# Sequence Changes in a Minibinder Against a DUF2268 Domain-Containing Protein

The target is a DUF2268 domain-containing protein from Paracoccaceae.

Target sequence: MTWHLHFLNARGQLDRWRPAVEEGVEKVRRRCARVVEALPAADFVVRAEPGGAIPEIGHVGQSPAPGVIFLTLDPTNPALVTHMGAAFERMVAHEVHHALRWEGPGYGDSLGEALVSEGLAGQFVRLLFQSPPEPWERSTPNAALREAAGRARTQWDATDYGHARWFYGRGELGRWTGYALGYRLVGLWLSERPGRSAADAAHEPAASFRPLLDRLAALGC

Starting binder, the first reference: MRFEEAKAELKELMDRLEPIASKAAPSPAADVMFEQFDRLFEDGTAEELAGFVQRAINQVSIYIAFGGERMAPSLPELREIRRRLERVQREFRP

The predicted pose of the binder on its target:
């Protein structure tokens, strides 16, 4: 499979960043090829958007459809200068896992599917880079995680759960709670299955992970 | 269009968009947009709010173009939201 990069660069804002994006995506392709039998088809659409990225790192990814990945850079954010190396590569790998999942069940439309899709992507990054959890995967304390797991038990099948409420703190849950919960849920699932990885689990139905939510809801009990 | 009118219209449009976004292939980019709007609604300048409108148009356009069958029932509303955002963009000048 060939990956294609498309730079939306009419105003020249990506000129400085083009070499780092090209190098980073190619490094991720090589890492993925070691653990994934068939790379997903991917069109990477690279864009510049002031204020349109995660403030702490200056970029954000999105995989809205089969074979389509958006890589958004905020060229006005000074964090971008220091996060276009390994952090960028991890973000690209995260989105590549979403692209792998689009070849099977897709991202999904329920809370449970979002938790699993994001948790698998986070564990895939861990697989490729032997990296610690990202800040958004480790920033939720156990008490908050236990409460979130309890809410997720009752809302697992909900399609109107509020993605921003769960993942970016637009509501009562703390910022990034869904990333942390999904990461822990998938991590627990994998820990019980030492022959499996986030790579070969890319098409695992979200329902397979649901029973382990009860264990997370009992944290600190 | 005055600043407070633009804020009220954007609030209405973001509130209508959020449940649709939850049904799509949701994304960190969409979530960042809602988080930013909430900050701008509380403490944003007119210039910052005007800049936000283009980001919202871009995200709605992604949902229309790439949302697939899950977004099909919401396409009429997404097109209306985009139309109203475009009106704010034309009529609100800080």
């Amino acid at each position: 499979m060939t990956w294609h990069l498309h730079f939306l660069n009419a105003r020249g804002q990506l000129d400085r960043w083009r070499p780092a994006v090209e190098e980073g995506v190619e490094k991720v392709r090589r890492r993925c090829a070691r653990v994934v039998e068939a790379l997903p088809a991917a069109d990477f659409v690279v864009r510049a958007e002031p204020g349109g990225a995660i403030p702490e790192i200056g970029h954000v990814g999105q995989s809205p459809a089969p074979g389509v990945i958006f890589l958004t850079l905020d060229p006005t954010n000074p964090a971008l200068v220091t996060h276009m190396g390994a952090a960028f590569e991890r973000m690209v790998a995260h989105e590549v896992h979403h692209a792998l999942r689009w070849e099977g069940p897709g991202y999904g439309d329920s809370l449970g599917e979002a938790l699993v899709s994001e948790g698998l992507a986070g564990q895939f990054v861990r697989l490729l880079f032997q990296s610690p959890p990202e800040p958004w995967e480790r920033s939720t304390p156990n008490a908050a995680l236990r409460e979130a797991a309890g809410r997720a038990r009752t809302q697992w099948d909900a399609t109107d759960y509020g993605h921003a409420r769960w993942f970016y703190g637009r509501g009562e849950l703390g910022r990034w709670t869904g990333y942390a919960l999904g990461y822990r849920l998938v991590g627990l699932w994998l820990s019980e299955r030492p022959g499996r990885s986030a790579a070969d689990a890319a098409h695992e139905p979200a329902a397979s992970f649901r029973p382990l939510l009860d264990r997370l809801a009992a944290l600190g009990c | 269009m005055r600043f407070e009118e633009a804020k009220a219209e954007l609030k209405e449009l973001m509130d209508r968009l959020e449940p649709i976004a939850s049904k799509a292939a949701p994304s960190p980019a969409a979530d960042v947009m809602f988080e930013q709007f909430d900050r701008l609604f509380e403490d944003g300048t007119a210039e910052e709010l005007a800049g936000f409108v283009q980001r919202a148009i871009n995200q709605v356009s992604i949902y229309i173009a790439f949302g697939g069958e899950r977004m099909a029932p919401s396409l009429p509303e997404l097109r209306e939201i985009r139309r109203r955002l475009e009106r704010v963009q034309r009529e609100f000048r800080p």

Every structure and outcome below was computed, the effect of each change being inferred from how well a structure prediction model rated the interface; none was measured, and whether any design really binds is unknown.

## Trial 1: R70K

Arg70, in the binder's helix 4, only grazed the target's loop residues Gly108 and Asp109. The replacement was lysine.

The binder carrying R70K was predicted to match the reference in binding the target. Lys70 formed a salt bridge with the target's Asp109. Both side chains are positively charged, which probably explains why the exchange mattered little. The reference stayed as it was.

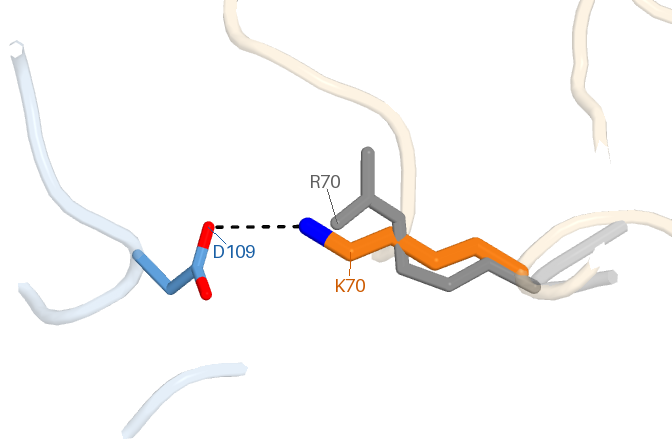
Close-up of R70K, with the old side chain gray, the new one orange and the target's Asp109 blue. Each close-up shows one of several predicted models, with close polar atoms joined by dashes; some don't hold up in repeat predictions, and the text doesn't count them.

## Trial 2: E35Q

Glu35, in the binder's helix 2, lay against the target's Tyr168 and formed a salt bridge with its Arg175. Glutamine is similar in size but uncharged.

As a result of E35Q, predicted affinity decreased. The model gave no trustworthy placement for the variant, so its new contacts cannot be read. The likely reason is the lost negative charge, since glutamine cannot form a salt bridge with Arg175. Glu35 was kept.

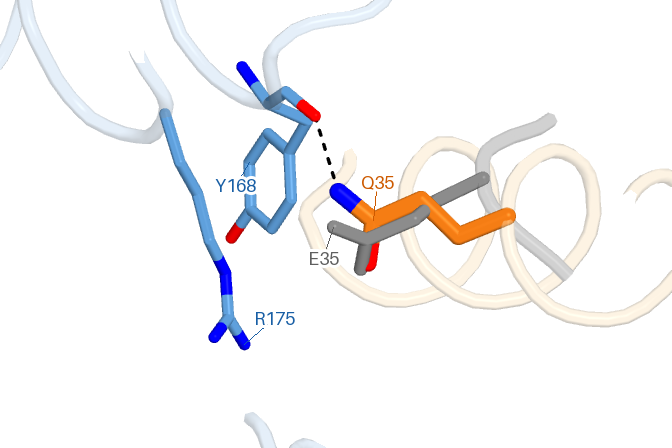
Close-up of E35Q beside the target's Tyr168 and Arg175.

## Trial 3: E18L + D31V

Two acidic residues became hydrophobic together. Glu18, in the binder's helix 1, formed a salt bridge with the target's Arg165. Asp31, in helix 2, hydrogen-bonded to the target's His163 and to the backbone of Ala164, and also touched Tyr168.

The binder with E18L + D31V was a weaker predicted hit than the reference. Its pose was too uncertain to show what the new side chains touched. Neither leucine nor valine can replace the charge or hydrogen bonds of an acid, a plausible cause, though the pair cannot be separated. Neither replacement was carried forward.

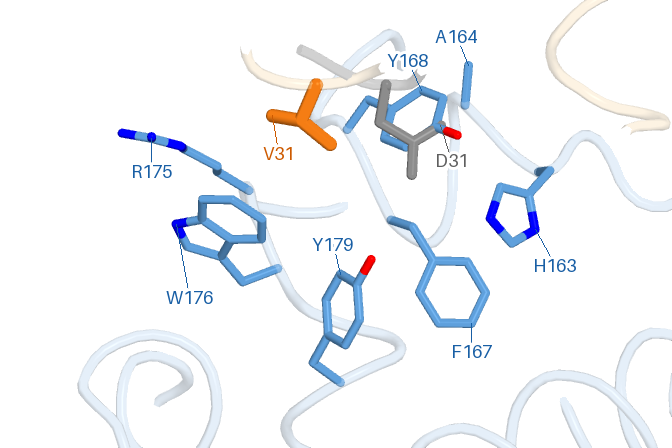
Close-up of D31V, with the target's His163, Ala164, Phe167, Tyr168, Arg175, Trp176 and Tyr179.

## Trial 4: I62M

Ile62, in the binder's helix 3, sat against the target's Pro64 and Phe70. Methionine is also hydrophobic, but longer and more flexible.

I62M is worth a look, because it was not predicted to move binding to the target. Met62 held no lasting contact with the target, so the contacts do not explain why nothing was lost. The reference kept Ile62.

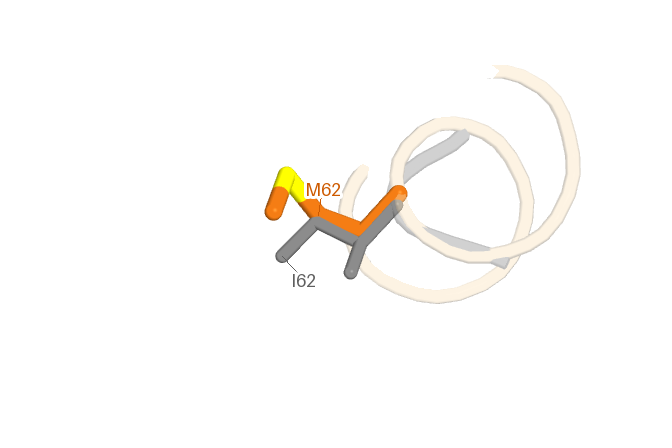
Close-up of I62M, where no target residue is close enough to be drawn.

## Trial 5: V32Y

Val32, in the binder's helix 2, touched the target's Ala53 and Tyr168. Tyrosine brought a much larger, aromatic side chain.

The V32Y variant should, by prediction, bind the target as well as the reference. Tyr32 kept both contacts and added the target's Pro55. The extra surface apparently brought no net benefit. Val32 remained in the reference.

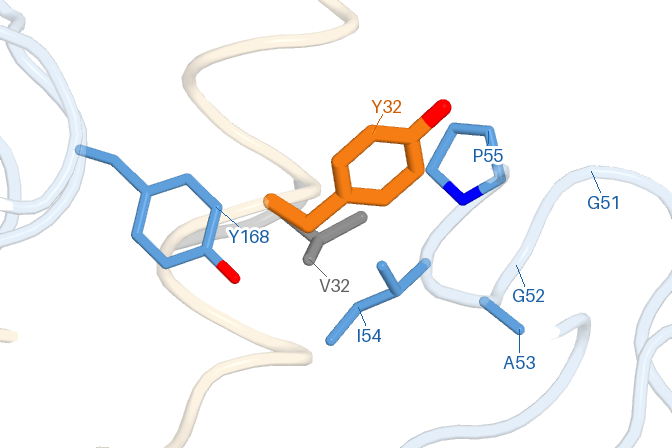
Close-up of V32Y, with the target's Gly51, Gly52, Ala53, Ile54, Pro55 and Tyr168.

## Trial 6: P28L

Pro28, at the start of the binder's helix 2, rested on the target's Val60. Leucine offered a longer, more flexible hydrophobic side chain.

Following P28L, this binder was expected to bind the target more tightly. Leu28 reached the target's Trp136 and Tyr179 instead of Val60. A greasy side chain meeting two large aromatic ones probably helped, even though the binder's Asp31 lost its hydrogen bond to the target's His163. P28L entered the reference.

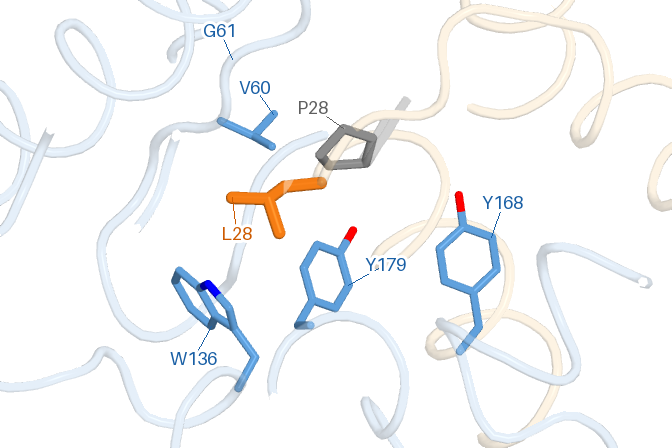
Close-up of P28L, with the target's Val60, Gly61, Trp136, Tyr168 and Tyr179.

## Trial 7: S27E

Ser27, in the binder's loop before helix 2, sat against the target's Gln62. Glutamate is larger and negatively charged.

The binder carrying S27E was predicted to underperform the reference by a wide margin. The whole binder shifted: Glu27 met the target's Tyr107, while the neighboring Leu28 lost Trp136 and Tyr179. A bulky, charged side chain was probably a poor fit where a small one had sat. Ser27 was retained.

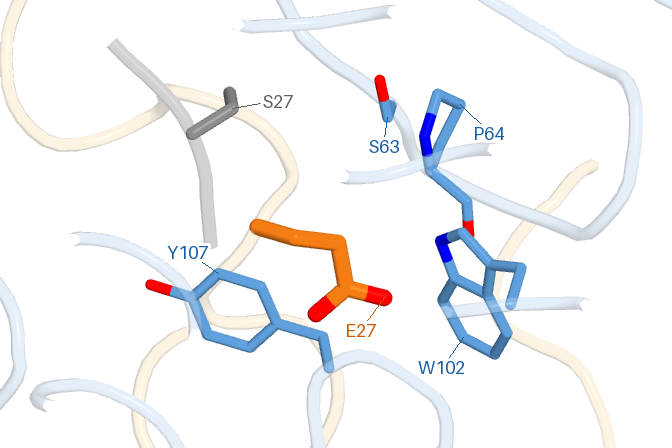
Close-up of S27E, with the target's Ser63, Pro64, Trp102 and Tyr107.

## Trial 8: E18Q + S27E

This trial paired S27E with a second replacement. In the reference, the binder's Glu18 touched the target's Ala164 and formed a salt bridge with Arg170, while Ser27 lay against Gln62.

As a result of E18Q + S27E, predicted affinity decreased sharply. No reliable new contacts could be read from the model. Glutamine gives up the charge that paired with Arg170, which may have added to the harm, but S27E alone had already fared far worse. The reference was unchanged.

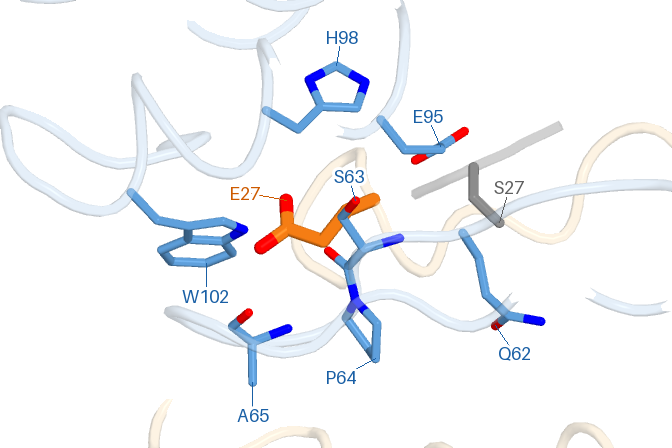
Close-up of S27E from the paired variant, with the target's Gln62, Ser63, Pro64, Ala65, Glu95, His98 and Trp102.

## Trial 9: R55E + I62F

Both positions lie in the binder's helix 3. Arg55 touched the target's Gly51, and Ile62 touched Pro64 and Phe70. The replacements reversed a charge and introduced an aromatic ring.

The binder with R55E + I62F was a far weaker predicted hit than the reference. The model was unsure of its placement. Arg55 had lain near the target's Glu49 in the starting design, so a glutamate there might be repelled; the share owed to I62F is unknown. Both replacements were dropped.

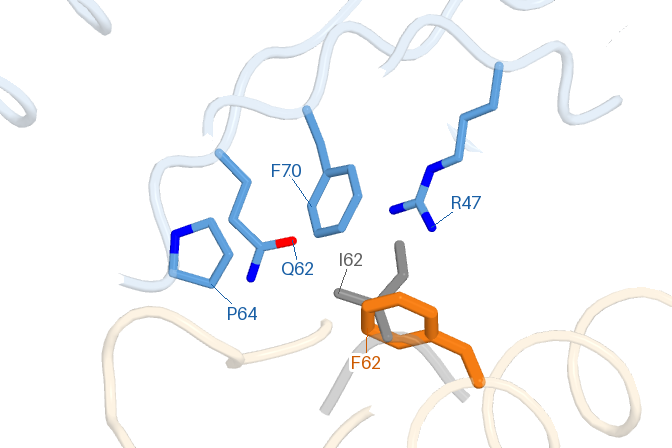
Close-up of I62F, with the target's Arg47, Gln62, Pro64 and Phe70.

## Trial 10: S27Q + Q59L

Two binder residues that met the target's Gln62 were changed: Ser27 touched it, and Gln59, in helix 3, hydrogen-bonded to it.

S27Q + Q59L is worth a look, because it was predicted to impair binding to the target. Gln27 only brushed the target's His163, and Leu59 had just a faint contact with Gln62. Leucine's side chain cannot hydrogen-bond, a likely part of the loss, though the two effects are not separated. The reference kept Ser27 and Gln59.

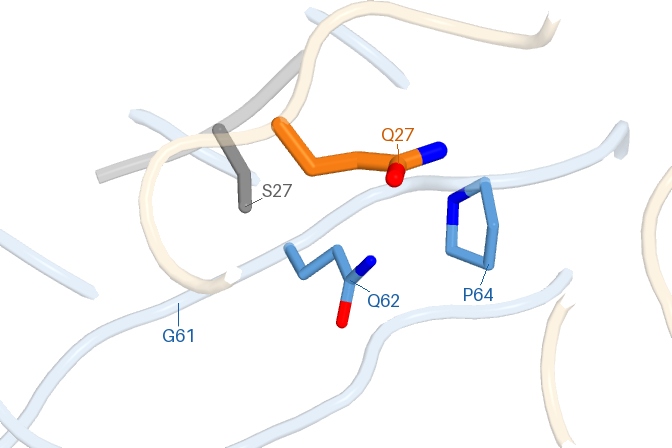
Close-up of S27Q, with the target's Gly61, Gln62 and Pro64.

## Trial 11: F37H + F41M

Phe37 and Phe41, both in the binder's helix 2, had no lasting contact with the target. One became histidine, the other methionine.

The F37H + F41M variant should, by prediction, bind the target more tightly than the reference. His37 made slight contact with the target's Arg170; Met41 still touched nothing steadily. Elsewhere, Leu28 regained Val60 and Arg55 regained Glu49. These modest changes do not clearly explain the gain, nor show which replacement mattered. Both were carried forward.

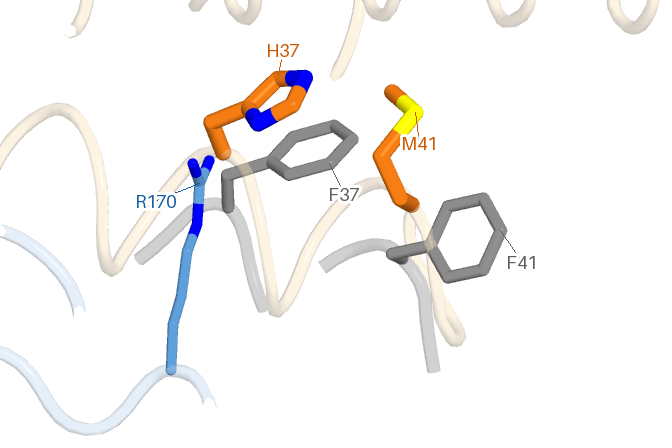
Close-up of F37H + F41M beside the target's Arg170.

## Trial 12: L40Y

Leu40, also in the binder's helix 2, had no steady contact with the target. Tyrosine is larger, aromatic and partly polar.

Following L40Y, this binder was expected to bind the target less tightly. Tyr40 made no steady contact either, and elsewhere the binder's Asp15 even gained a salt bridge with the target's Arg170. The contacts leave the result unexplained. Leu40 stayed.

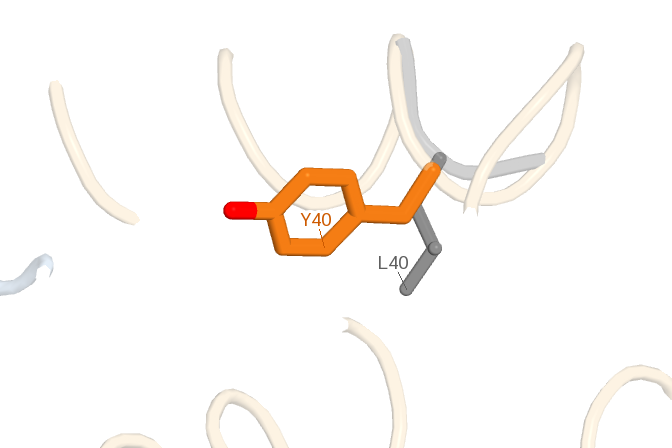
Close-up of L40Y, where no target residue is close enough to be drawn.

## Trial 13: E18Y

In the current reference, the binder's Glu18 hydrogen-bonded to the target's Tyr168. Tyrosine replaced its negative charge with a neutral aromatic ring.

The binder carrying E18Y was predicted to underperform the reference. Tyr18 lay against the target's Arg170, but Leu28 lost its contact with Trp136. Losing an acid beside the target's Arg165 and Arg170 is a likely cause. Glu18 was kept.

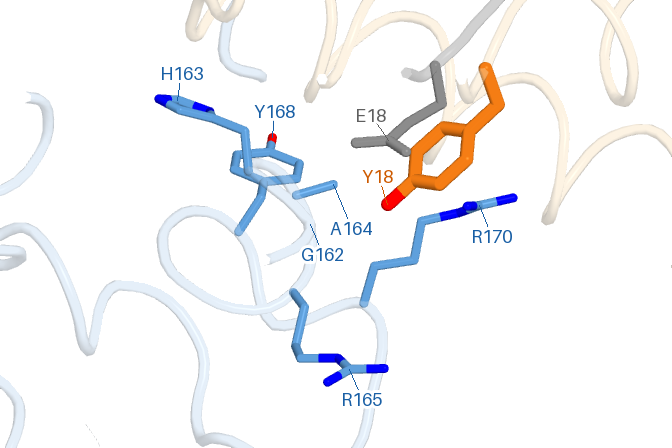
Close-up of E18Y, with the target's Gly162, His163, Ala164, Arg165, Tyr168 and Arg170.

## Trial 14: E18K

The same glutamate, still bonded to the target's Tyr168, was next replaced by lysine, reversing its charge.

As a result of E18K, predicted affinity decreased. Lys18 ended up close to the target's Arg170, and two positive charges repel, which probably contributed. Again the reference kept Glu18.

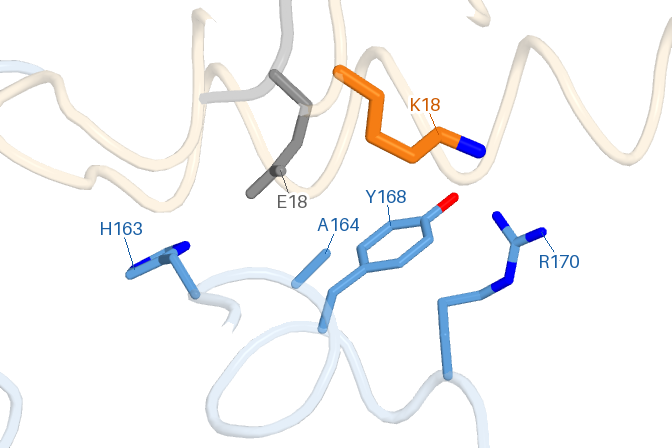
Close-up of E18K, with the target's His163, Ala164, Tyr168 and Arg170.

## Trial 15: E18D + A24G

Here Glu18 became aspartate, a shorter acid, while Ala24, near the end of the binder's helix 1, became glycine. Ala24 had only brushed the target's Trp102.

The binder with E18D + A24G was a comparable predicted hit to the reference. Asp18 formed salt bridges with the target's Arg165 and Arg170, whereas Gly24 had no steady contact. Keeping the negative charge probably preserved what the other replacements at position 18 gave up. The reference did not change.

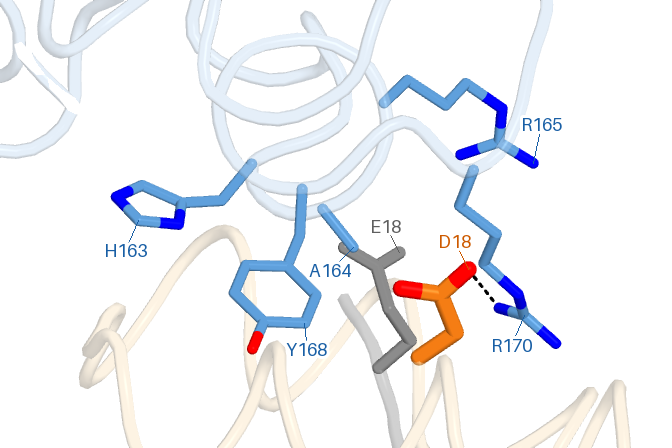
Close-up of E18D, with the target's His163, Ala164, Arg165, Tyr168 and Arg170.

## Trial 16: V32A

By this stage the binder's Val32 made only light contact with the target's Ala53 and Ile54. Alanine is smaller still.

V32A is worth a look, because it was predicted to improve binding to the target. Ala32 kept the same light contacts, so the position itself does not explain the gain. Elsewhere, the binder's Ala25 newly met the target's Trp102 and Tyr107, while Ser22 lost His163. V32A joined the reference.

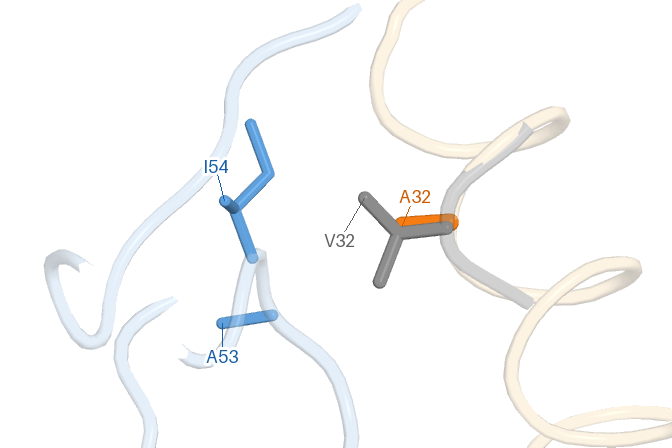
Close-up of V32A beside the target's Ala53 and Ile54.

## Trial 17: E35D

Glu35 lay against the target's Tyr168 and Arg175, with a salt bridge to the latter. Aspartate keeps the charge on a shorter side chain.

The E35D variant should, by prediction, bind the target far less tightly than the reference. Asp35 scarcely reached Arg175 and lost Tyr168. The shorter side chain is the likely reason. Glu35 remained.

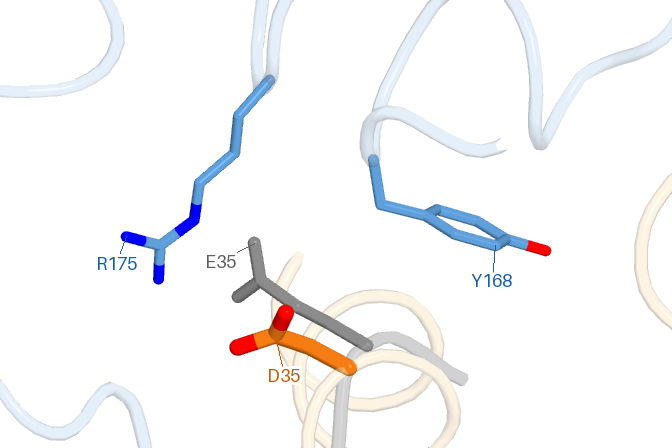
Close-up of E35D beside the target's Tyr168 and Arg175.

## Trial 18: A24N + F34V

The binder's Ala24 had no steady contact with the target, while Phe34, in helix 2, lay against Tyr168. Asparagine added polarity at one position; valine reduced bulk at the other.

Following A24N + F34V, this binder was expected to bind the target more tightly. Asn24 lightly touched the target's Pro64, and Val34 met both Tyr168 and Arg170. The smaller side chain may have fitted better there, but the trial does not separate the pair. Both were carried forward.

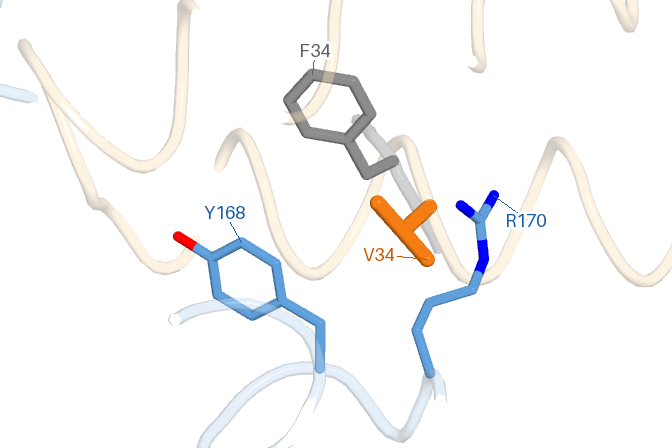
Close-up of F34V beside the target's Tyr168 and Arg170.

## The Final Design

Final binder: MRFEEAKAELKELMDRLEPIASKNAPSLAADAMVEQHDRLMEDGTAEELAGFVQRAINQVSIYIAFGGERMAPSLPELREIRRRLERVQREFRP

The last reference was the best design overall, combining A24N, P28L, V32A, F34V, F37H and F41M. It was predicted to bind far better than the starting binder.

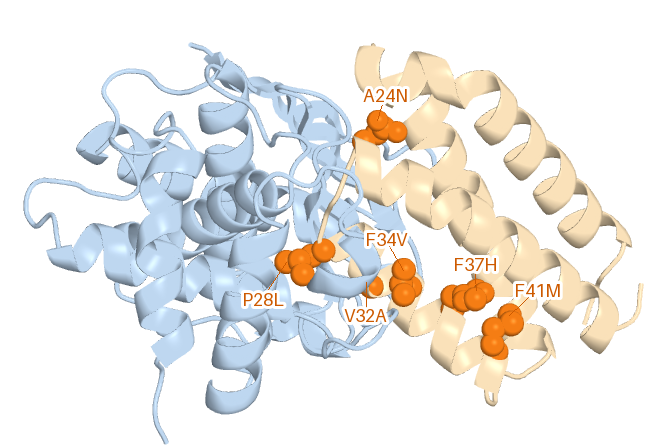
The whole final complex, with the target pale blue, the binder pale orange and the side chains that differ from the start shown as orange spheres.

## What This Target Wants from a Binder

The predictions favor acids facing the target's arginines. Position 35 needs glutamate in particular: neutral glutamine and shorter aspartate both fared worse beside Arg175. Position 18 also favors an acid, near Arg165 and Arg170; aspartate appeared tolerable, though tested with A24G, while tyrosine and lysine were unfavorable. Asp31 and Asp38 also pair with target arginines in the final model, but neither was tested alone.

Position 28 favors leucine, which meets Trp136 and Tyr179. Position 27 favors small serine beside Gln62; glutamate is the replacement to avoid, and glutamine did poorly alongside Q59L. Gln59 is best kept for its hydrogen bond to Gln62, although its own contribution was not isolated.

On helix 3, Ile62 suits the hydrophobic patch of Pro64 and Phe70, with methionine tolerated. Arg55 sits by Glu49, so a negative charge there looks risky, though it was tried only with I62F. At position 70, either arginine or lysine can face Asp109.

Size alone is a poor guide: at position 32, tyrosine added contact without benefit, while alanine was predicted to do better. The gains from F37H + F41M and A24N + F34V belong to the pairs, and the loss from L40Y warns that positions without steady target contact can still matter.